Sequence changes in a minibinder against a rubrerythrin diiron-binding domain protein

The target is the rubrerythrin diiron-binding domain-containing protein from Thermoproteaceae.

Target sequence: MSLERVLSAIRAVLARELVERGLGVNETARLLGLTPAAVSMYLSGKRGGELVNVLTSDERIMSLIKSHAEMFADAAKRGARGPIDLTELAKVVSNILAQKSPEVELEELIQTRIRLEQETATRAMAYSYKVRNPLVRALFMQIATDSLRHAEILTMILDYLSGRLKADELGITVEELETLAQEESSMRESIADLYKLGDPVLRALILSIELDEQKHYQLVKTLQLTLRRSS

Starting binder sequence: RKPLHLTRDERLHNAKFFREAAGFLKAQGWLPDSYEVDVDDSVTNEQVADLFDEFFAIFRKVLREHPGSEQAAVFYRLLQHPYRVAAR

Predicted complex (target, then binder):
């Protein structure tokens, strides 16, 4: 992780913290070596990277940033105009980030995605109950249940990584998988004519079925290859 | 009951979820239109825990009385695990 990327993310978080402590946008920009437009974008939530989310989700890092924001706000009240040298703070934050293991970074990524999937499911549910069109409702219900299922799968992955869920034998034969694969394959050709229907919401639902069938075929195929390689 | 240890953002996220669930229940006629999720931006962990208890009771009743409601079932699944990450 480059020091410059860490510095950029720290400035974004500090911009929010300094304005919260009563500094104006122009004053914050001068202290941090940013433009007023950049500060405004950070405040509105329209600008920020994945690294900003990593910083704000870490309690030790945020404690350091908030402590420095308080110190800088106090210095500004006494006439400091900037720009502030953030190099030492960035080195400390970089060291904390470097102490994170690849497993911790993966778990944090997965946890972030679980939150996003649950938020999507909740929003899709909100849309589903307010619309009168039953095709649009069905589309939002599809999105909601898929997102909820994705969050459940990601939770199972976290449980596996932590040892709370243990892998076991597949418990299914190559022949049983072949039967399922044949059933999935036989469904692929009959749906194309349905795509010619004129309603765009109905076509989106048909596309969902086609994509799910393609997904199911690939999942079964992958599992068959796994069994054949272990033989 | 165990105390919740949610961050402010997690408490606000749960409050938003409860408001969406209440909106659904009102739209179905399963809650009075006058019902409100009565919390603000200062929502506490105890208030969120009270809302969980309240909405679990409401949805268990709704699912007993309307077992065919797919939307109620999905809201109930969301209620059971609205934030696995937040419960760490």
């Amino acid at each position: 992780m480059s020091l410059e990327r860490v510095l950029s993310a720290i400035r974004a978080v500090l911009a929010r913290e300094l304005v919260e402590r009563g500094l104006g946008v122009n004053e914050t920009a001068r202290l941090l070596g940013l433009t007023p437009a950049a500060v405004s974008m950070y405040l509105s939530g329209k600008r920020g990277g994945e690294l900003v989310n990593v910083l704000t989700s870490d309690e030790r890092i945020m404690s350091l940033i908030k402590s420095h924001a308080e110190m800088f706000a106090d210095a500004a009240k006494r006439g400091a105009r900037g720009p502030i040298d953030l190099t030492e703070l960035a080195k400390v934050v970089s060291n904390i980030l470097a102490q994170k293991s690849p497993e911790v970074e993966l778990e944090e990524l997965i946890q972030t995605r679980i939150r996003l999937e649950q938020e999507t499911a909740t929003r899709a549910m909100a849309y589903s109950y307010k619309v009168r069109n039953p095709l649009v409702r069905a589309l939002f219900m599809q999105i909601a249940t898929d997102s909820l299922r994705h969050a459940e799968i990601l939770t199972m992955i976290l449980d596996y990584l932590s040892g709370r869920l243990k892998a076991d034998e597949l418990g299914i034969t190559v022949e049983e998988l072949e039967t399922l694969a044949q059933e999935e394959s036989s469904m692929r050709e009959s749906i194309a004519d349905l795509y010619k229907l004129g309603d765009p919401v109905l076509r989106a639902l048909i596309l969902s079925i086609e994509l799910d069938e393609q997904k199911h075929y690939q999942l079964v195929k992958t599992l068959q290859l796994t069994l054949r390689r272990s033989s | 009951r165990k105390p919740l240890h949610l961050t402010r953002d997690e408490r606000l996220h749960n409050a938003k979820f409860f408001r969406e669930a209440a909106g659904f229940l009102k739209a179905q006629g399963w809650l009075p239109d006058s019902y409100e999720v009565d919390v603000d931006d200062s929502v506490t962990n105890e208030q969120v825990a009270d809302l969980f208890d309240e909405f679990f009771a409401i949805f268990r009743k709704v699912l007993r009385e309307h077992p065919g409601s797919e939307q109620a079932a999905v809201f109930y699944r969301l209620l059971q695990h609205p934030y696995r990450v937040a419960a760490r």

Everything below, structures and outcomes alike, is computed by models; no experiment has tested any of it.

1. With tyrosine in place of Arg77, predicted binding falls. Arg77 sits in the binder's third helix. The model cannot place the starting design on the target with confidence, and the same is true of this variant, so no contacts explain the drop. The mutation does trade a long, positively charged side chain for an uncharged aromatic one, and losing that charge may be what costs. The starting design remains the running best.

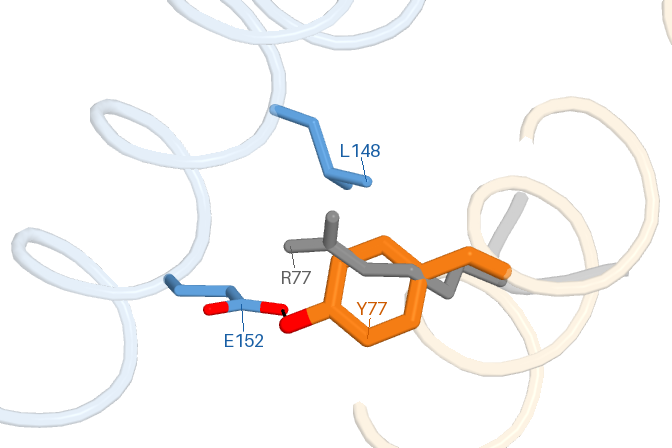
Close-up of tyrosine in place of Arg77, with the old side chain in gray, the new one in orange and the target's Leu148 and Glu152 in blue. Dashes in these pictures mark polar contacts in a single prediction; a bond that most other predictions lack is treated as absent in the text.

2. Applied to the running best, leucine in place of Phe24 together with isoleucine in place of Tyr83 is predicted to disfavor binding. Phe24 is in the binder's first helix and Tyr83 in its third. Both mutations replace an aromatic ring with a smaller aliphatic side chain, so lost aromatic surface is a plausible cause. Neither design has a confident placement, however, and the pair cannot be split into separate effects. Neither mutation is kept.

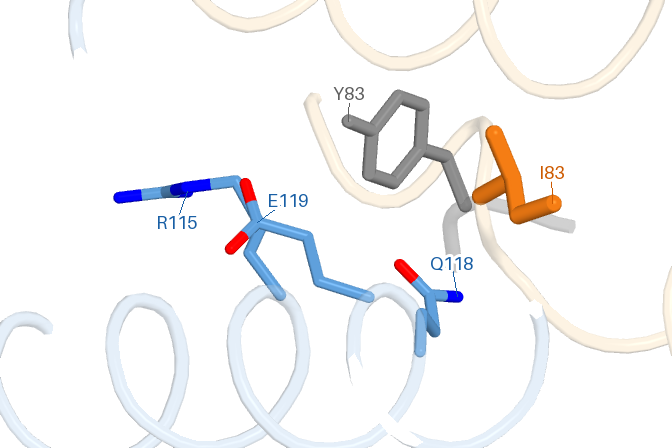
Close-up of isoleucine in place of Tyr83, with the target's Arg115, Gln118 and Glu119.

3. The model says phenylalanine in place of Leu78 leaves the interface with the target about as good as before. Leu78 lies in the third helix, and the mutation exchanges one greasy side chain for a bulkier, aromatic one. Since both are nonpolar, a small effect is unsurprising, but with no trustworthy pose on either side, that is chemistry speaking and not the contacts. Leu78 stays in the running best.

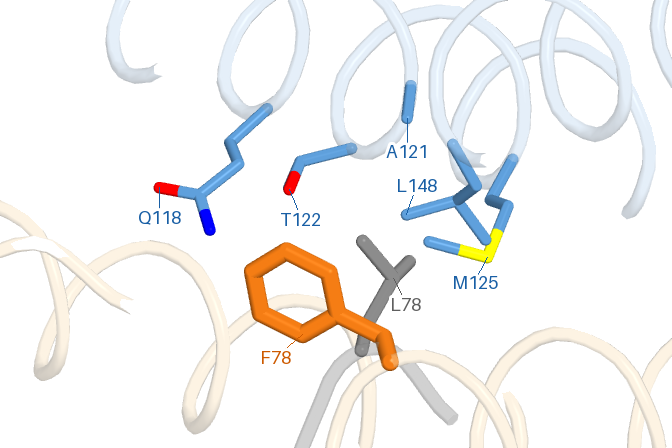
Close-up of phenylalanine in place of Leu78, with the target's Gln118, Ala121, Thr122, Met125 and Leu148.

4. With tryptophan in place of Glu20 and alanine in place of Arg77, predicted binding falls. Glu20 is in the first helix, Arg77 in the third. The two mutations remove one negative and one positive charge, adding a large ring at the first site and leaving only a methyl group at the second. This is the second variant to lose Arg77 and come out lower, which fits a useful role for that arginine, although Glu20 changes here too. There is still no confident pose to consult, and the running best is unchanged.

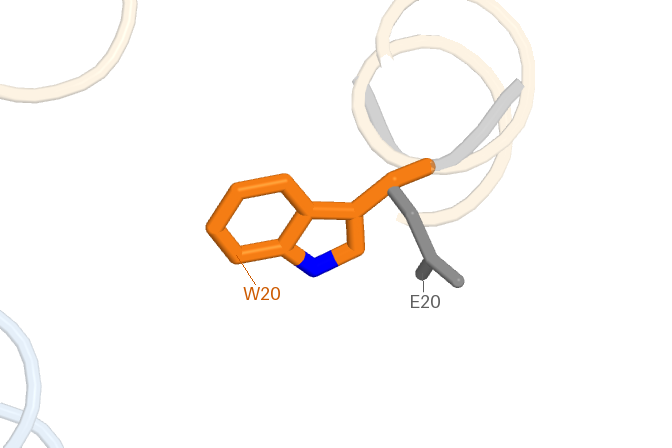
Close-up of tryptophan in place of Glu20, with the old binder laid onto the new pose and no target residue close enough to be drawn.

5. Applied to the running best, alanine in place of Pro3 together with glutamate in place of Asp33 is predicted to favor binding, by a plain margin. Both residues are in loops. The first mutation removes a rigid proline; the second keeps the negative charge on a slightly longer side chain. Neither new residue holds a steady contact with the target, so the interface does not explain the gain, and the two cannot be ranked against each other. Any benefit may be indirect, through the binder's own shape. Both mutations are carried forward, and the new running best has modelled contacts that can be read.

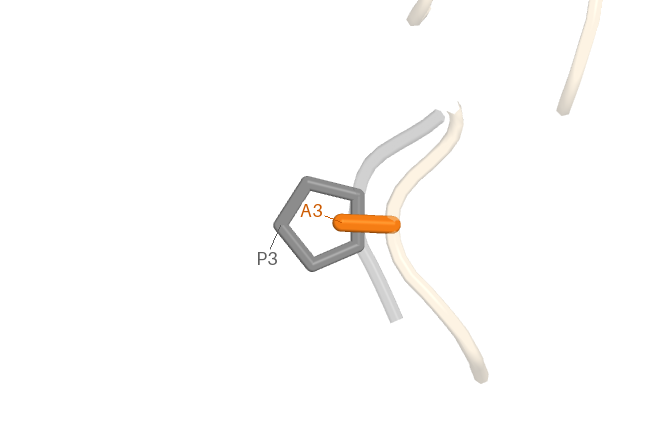
Close-up of alanine in place of Pro3, with the old binder laid onto the new pose and no target residue close enough to be drawn.

6. The model says leucine in place of Phe17 together with tyrosine in place of His81 weakens the interface with the target, and by a large amount. In the running best, Phe17 of the first helix rests against the target's Thr122. His81 of the third helix hydrogen-bonds to Gln118 and Thr155 and lies against Ala151 and Glu152. With both changed, the model no longer finds a confident placement. The larger tyrosine may not fit where histidine did, but this pair alone cannot say which mutation does the damage. Both are dropped.

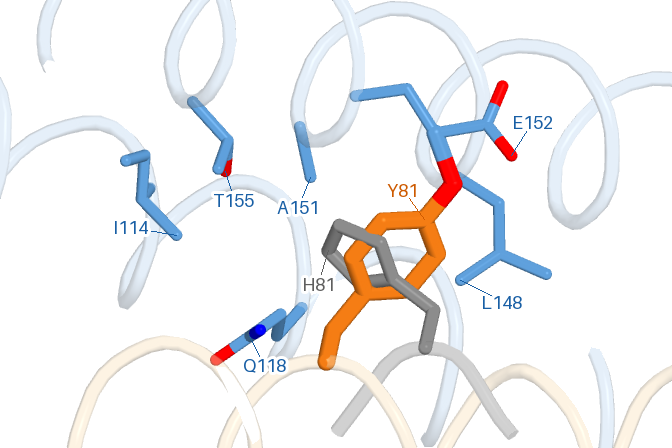
Close-up of tyrosine in place of His81, with the target's Ile114, Gln118, Leu148, Ala151, Glu152 and Thr155.

7. With glutamine in place of His81, predicted binding falls, again by a large amount. The running best still has histidine here, bonded to the target's Gln118 and Thr155 and touching Ala151 and Glu152; the variant has no confident pose. Glutamine is polar and can also hydrogen-bond, but it has no ring, so polarity alone seems not to be enough. As a single mutation, this shows that position 81 is sensitive by itself, while leaving Phe17's share in the previous result open. Histidine stays.

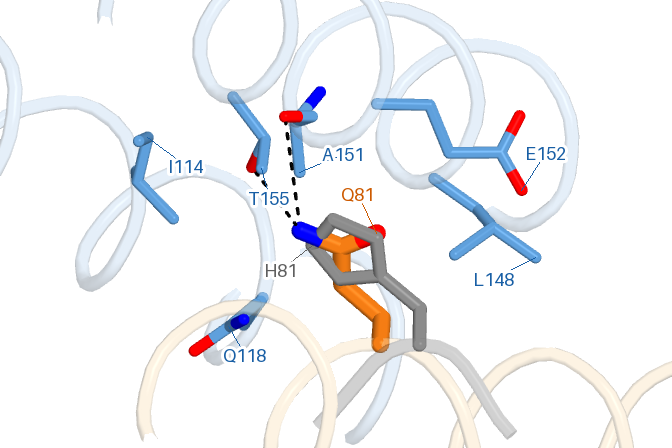
Close-up of glutamine in place of His81, with the target's Ile114, Gln118, Leu148, Ala151, Glu152 and Thr155.

8. Applied to the running best, phenylalanine in place of Pro82 is predicted to favor binding, and the gain is large. Pro82 sits in the third helix without a steady target contact; Phe82 lies against the target's Gln118. Elsewhere, the binder's Arg84 gains contact with Thr155 and a salt bridge with Asp159, and Arg88 reaches Leu158, while His13 loses its packing against Gln118. Proline fits poorly inside a helix, so both its removal and the new nonpolar surface could contribute. Phe82 is carried forward.

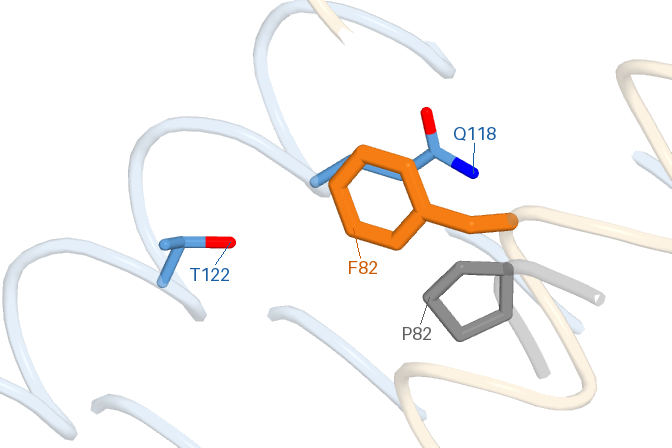
Close-up of phenylalanine in place of Pro82, with the target's Gln118 and Thr122.

9. The model says glutamate in place of Gln71 weakens the interface with the target, by a large amount. Gln71, in the third helix, nestles among the target's Met125, Tyr129 and Met141, and its side chain hydrogen-bonds to Ser128, both backbone and side chain. Glutamate is nearly the same size, yet the confident pose disappears. The likeliest reason is the new negative charge, which suits a partly greasy pocket less well than a neutral amide. Gln71 is retained.

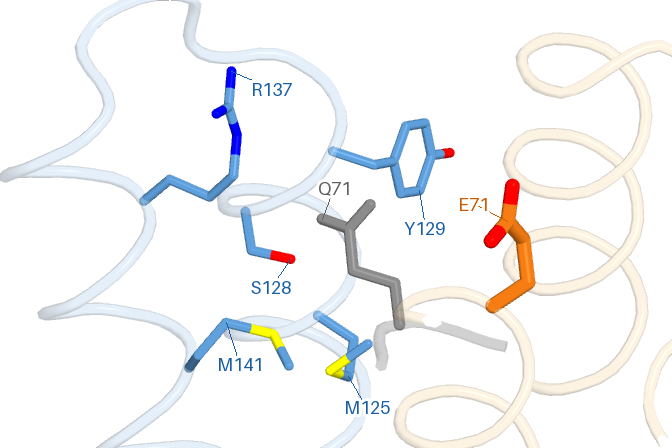
Close-up of glutamate in place of Gln71, with the variant laid onto the earlier design's pose and the target's Met125, Ser128, Tyr129, Arg137 and Met141.

10. With asparagine in place of Glu10 and leucine in place of Phe75, predicted binding falls by a large amount. Glu10, in the first helix, forms a salt bridge with the target's Arg115; asparagine keeps only a hydrogen bond to it. Phe75, in the third helix, covers Met125 and Tyr129, whereas leucine just grazes Met125. The binder's Lys16 also ends up near the target's Arg123, another positive charge, although the backbone of Arg88 gains a hydrogen bond to Arg164. Lost charge pairing and lost aromatic surface are both reasonable causes, and the pair leaves them unseparated. Neither mutation is kept.

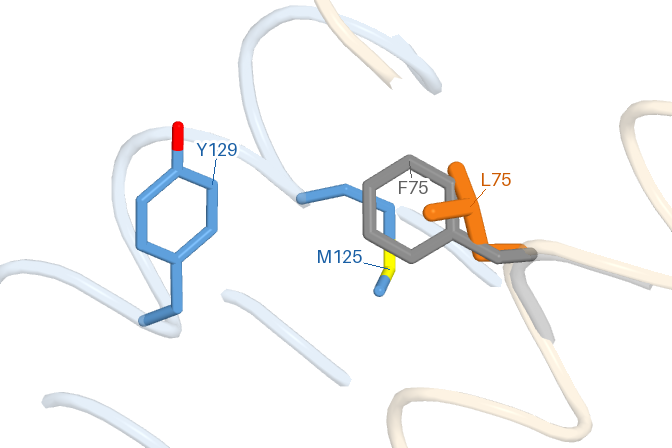
Close-up of leucine in place of Phe75, with the target's Met125 and Tyr129.

11. Applied to the running best, tyrosine in place of Phe17 together with methionine in place of Phe82 is predicted to be binding-neutral. Tyr17 has only a faint contact with the target's Thr122, where Phe17 packed properly. Met82 still covers Gln118, as Phe82 did. Around them, His13 regains Gln118, Lys16 pairs with Glu119 and Glu20 touches Ala126, while Arg84 lets go of Thr155. These gains and losses may roughly cancel. The running best keeps both phenylalanines.

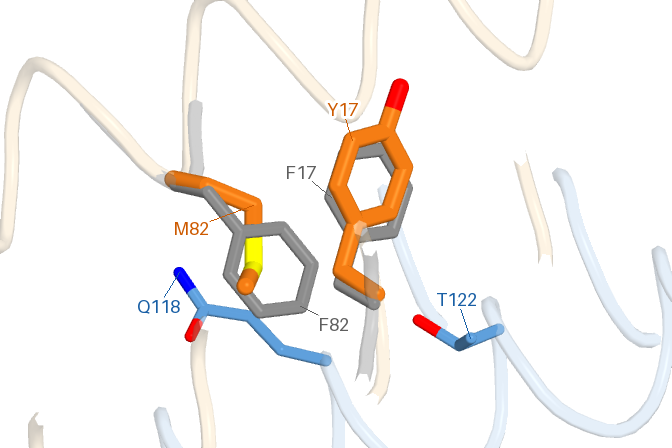
Close-up of methionine in place of Phe82 and tyrosine in place of Phe17, with the old binder laid onto the new pose and the target's Gln118 and Thr122.

12. The model says aspartate in place of Glu20 together with alanine in place of Val74 weakens the interface with the target, by a large amount. Glu20 packs against the target's Thr122 and hydrogen-bonds to Tyr129; the shorter aspartate keeps the first contact and loses the second. Val74, in the third helix, touches Met125, Met141 and Thr145, and alanine holds only Met125. Phe17 and Gln71 each lose a contact as well, though Leu78 gains one with Met125. Both mutations shorten a side chain, so lost reach is the natural suspect, with the blame undivided. The running best stands.

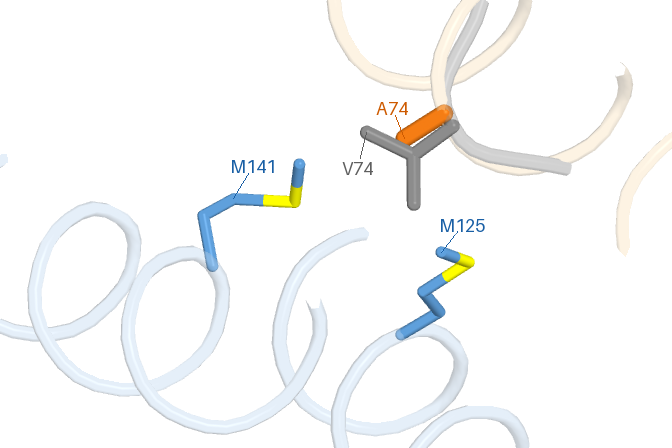
Close-up of alanine in place of Val74, with the old binder laid onto the new pose and the target's Met125 and Met141.

13. With arginine in place of His13, predicted binding falls. His13, in the first helix, packs against the target's Arg115 and Glu119 and hydrogen-bonds to Gln118. Arg13 still lies against Arg115, but now sets one positive charge beside another, and the binder's Glu10 loses its salt bridge with that same Arg115. Charge repulsion is the probable reason. His13 stays.

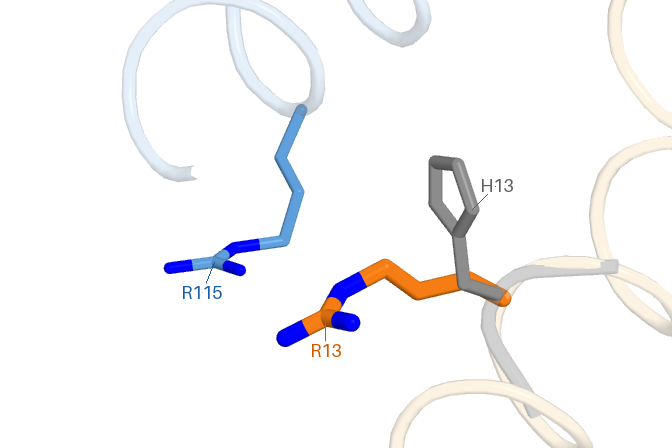
Close-up of arginine in place of His13, with the old binder laid onto the new pose and the target's Arg115.

14. Applied to the running best, tyrosine in place of Phe82 is predicted to be binding-neutral. The ring still covers the target's Gln118, and the side chain adds hydrogen bonds to that residue's backbone and to Thr122. His13 also gains one to Glu119. On paper this looks richer, yet the prediction does not move; perhaps the new bonds merely replace ones the exposed groups would make with water. Phe82 remains in the running best.

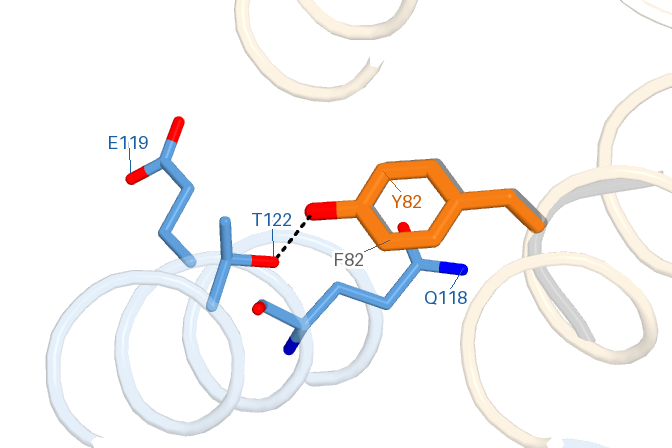
Close-up of tyrosine in place of Phe82, with the old binder laid onto the new pose and the target's Gln118, Glu119 and Thr122.

15. The model says isoleucine in place of Phe82 leaves the interface with the target intact. Ile82 covers Gln118 just as phenylalanine does, without a ring. His13 gains a hydrogen bond to Glu119, and Arg84 loses its contact with Thr155. Nonpolar bulk, more than aromaticity, may be what this spot uses. The running best is unchanged.

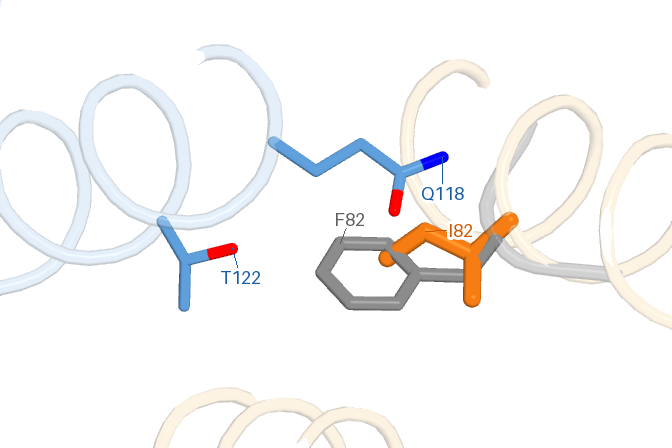
Close-up of isoleucine in place of Phe82, with the target's Gln118 and Thr122.

16. With methionine in place of Ala27 and valine in place of Phe75, predicted binding falls by a large amount. Ala27, near the end of the first helix, touches the target's Tyr129; methionine keeps that contact and adds Lys130. Valine, by contrast, scarcely reaches Met125 and loses Tyr129, both of which Phe75 covers. Lys16 again sits near the target's Arg123, while the backbone of Glu20 gains a hydrogen bond to Tyr129. The missing aromatic surface at position 75 is a fair suspect, but Ala27 changes at the same time. Both mutations are discarded.

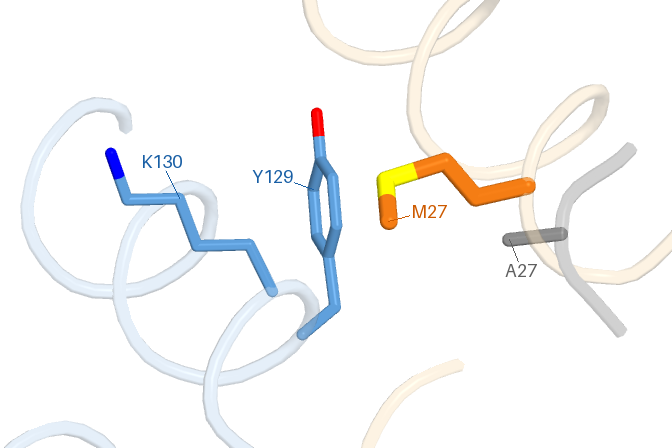
Close-up of methionine in place of Ala27, with the target's Tyr129 and Lys130.

17. Applied to the running best, phenylalanine in place of Gly23 is predicted to be binding-neutral. Gly23, in the first helix, only skims the target's Tyr129, and so does the much larger Phe23. The added ring apparently finds little of the target to cover, which would explain why nothing changes. Gly23 stays.

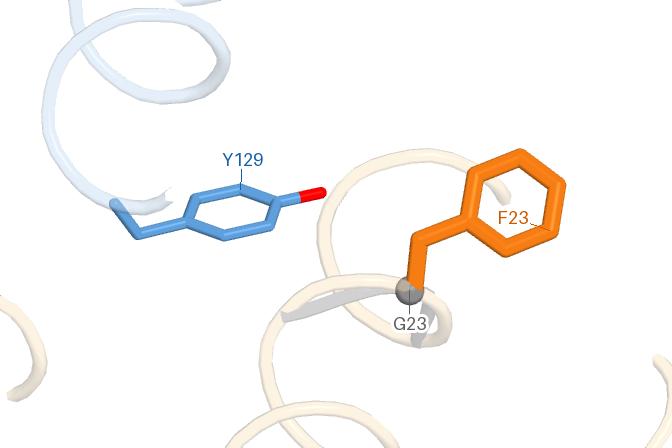
Close-up of phenylalanine in place of Gly23, with the old binder laid onto the new pose and the target's Tyr129.

18. The model says glycine in place of His81 weakens the interface with the target, by a plain margin. In the current running best, His81 hydrogen-bonds to Gln118 and packs against Gln118, Leu148, Ala151 and Glu152. Glycine has no side chain to do any of this and keeps only a marginal touch on Gln118. The lost contacts are reason enough, and histidine is retained.

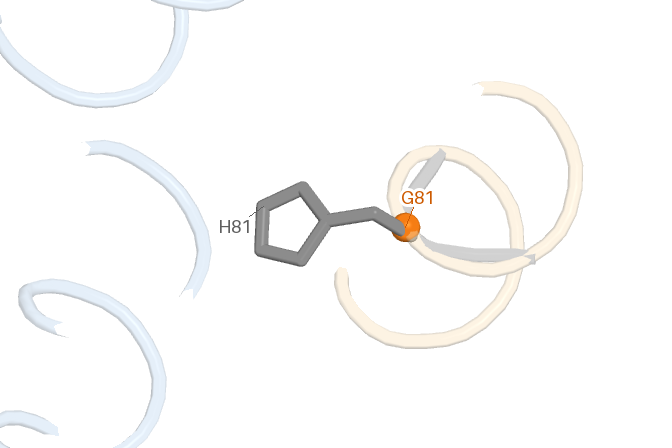
Close-up of glycine in place of His81, with the old binder laid onto the new pose and no target residue close enough to be drawn.

The overall best is therefore the design with Ala3, Glu33 and Phe82. It is predicted to bind far better than the starting design, and its modelled interface is a confident one.

Final binder sequence: RKALHLTRDERLHNAKFFREAAGFLKAQGWLPESYEVDVDDSVTNEQVADLFDEFFAIFRKVLREHPGSEQAAVFYRLLQHFYRVAAR

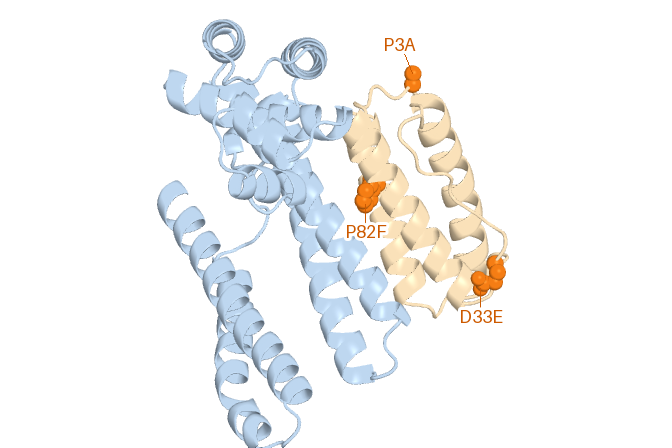
The whole final complex, with the target in pale blue, the binder in pale orange and the side chains that differ from the start as orange spheres.

What this target wants, as far as the predictions go, is two binder helices, the first and the third, laid along its own helices with polar and greasy contacts interleaved. The clearest single position is 81. Histidine is favored there, facing Gln118, Leu148, Ala151 and Glu152; glutamine and glycine each do worse alone, and tyrosine does worse alongside a second mutation. Position 71 favors a neutral glutamine beside Ser128, and a negative charge there is best avoided.

Position 82 favors leaving proline behind. Phenylalanine, tyrosine and isoleucine are predicted to be equivalent, and methionine also holds level in a pair, so a sizeable side chain over Gln118 seems to suffice. No small residue was tried, so the cost of proline itself remains unseparated.

Near the target's Arg115, the predictions favor Glu10 and an uncrowded His13, and disfavor added positive charge. Around Met125 and Tyr129, they favor a full phenylalanine at position 75 and valine at 74, though each smaller replacement was tested only alongside another mutation. Glu20 carries the same doubt. Arg77 is worth keeping: both variants without it fell, one of them a single mutation, and in the final model it pairs with Glu152. Arg84 and Arg88 pair with Asp159 there, but neither was varied. Extra bulk at position 23 buys nothing, and the helpful loop changes at 3 and 33 remain unexplained by contacts.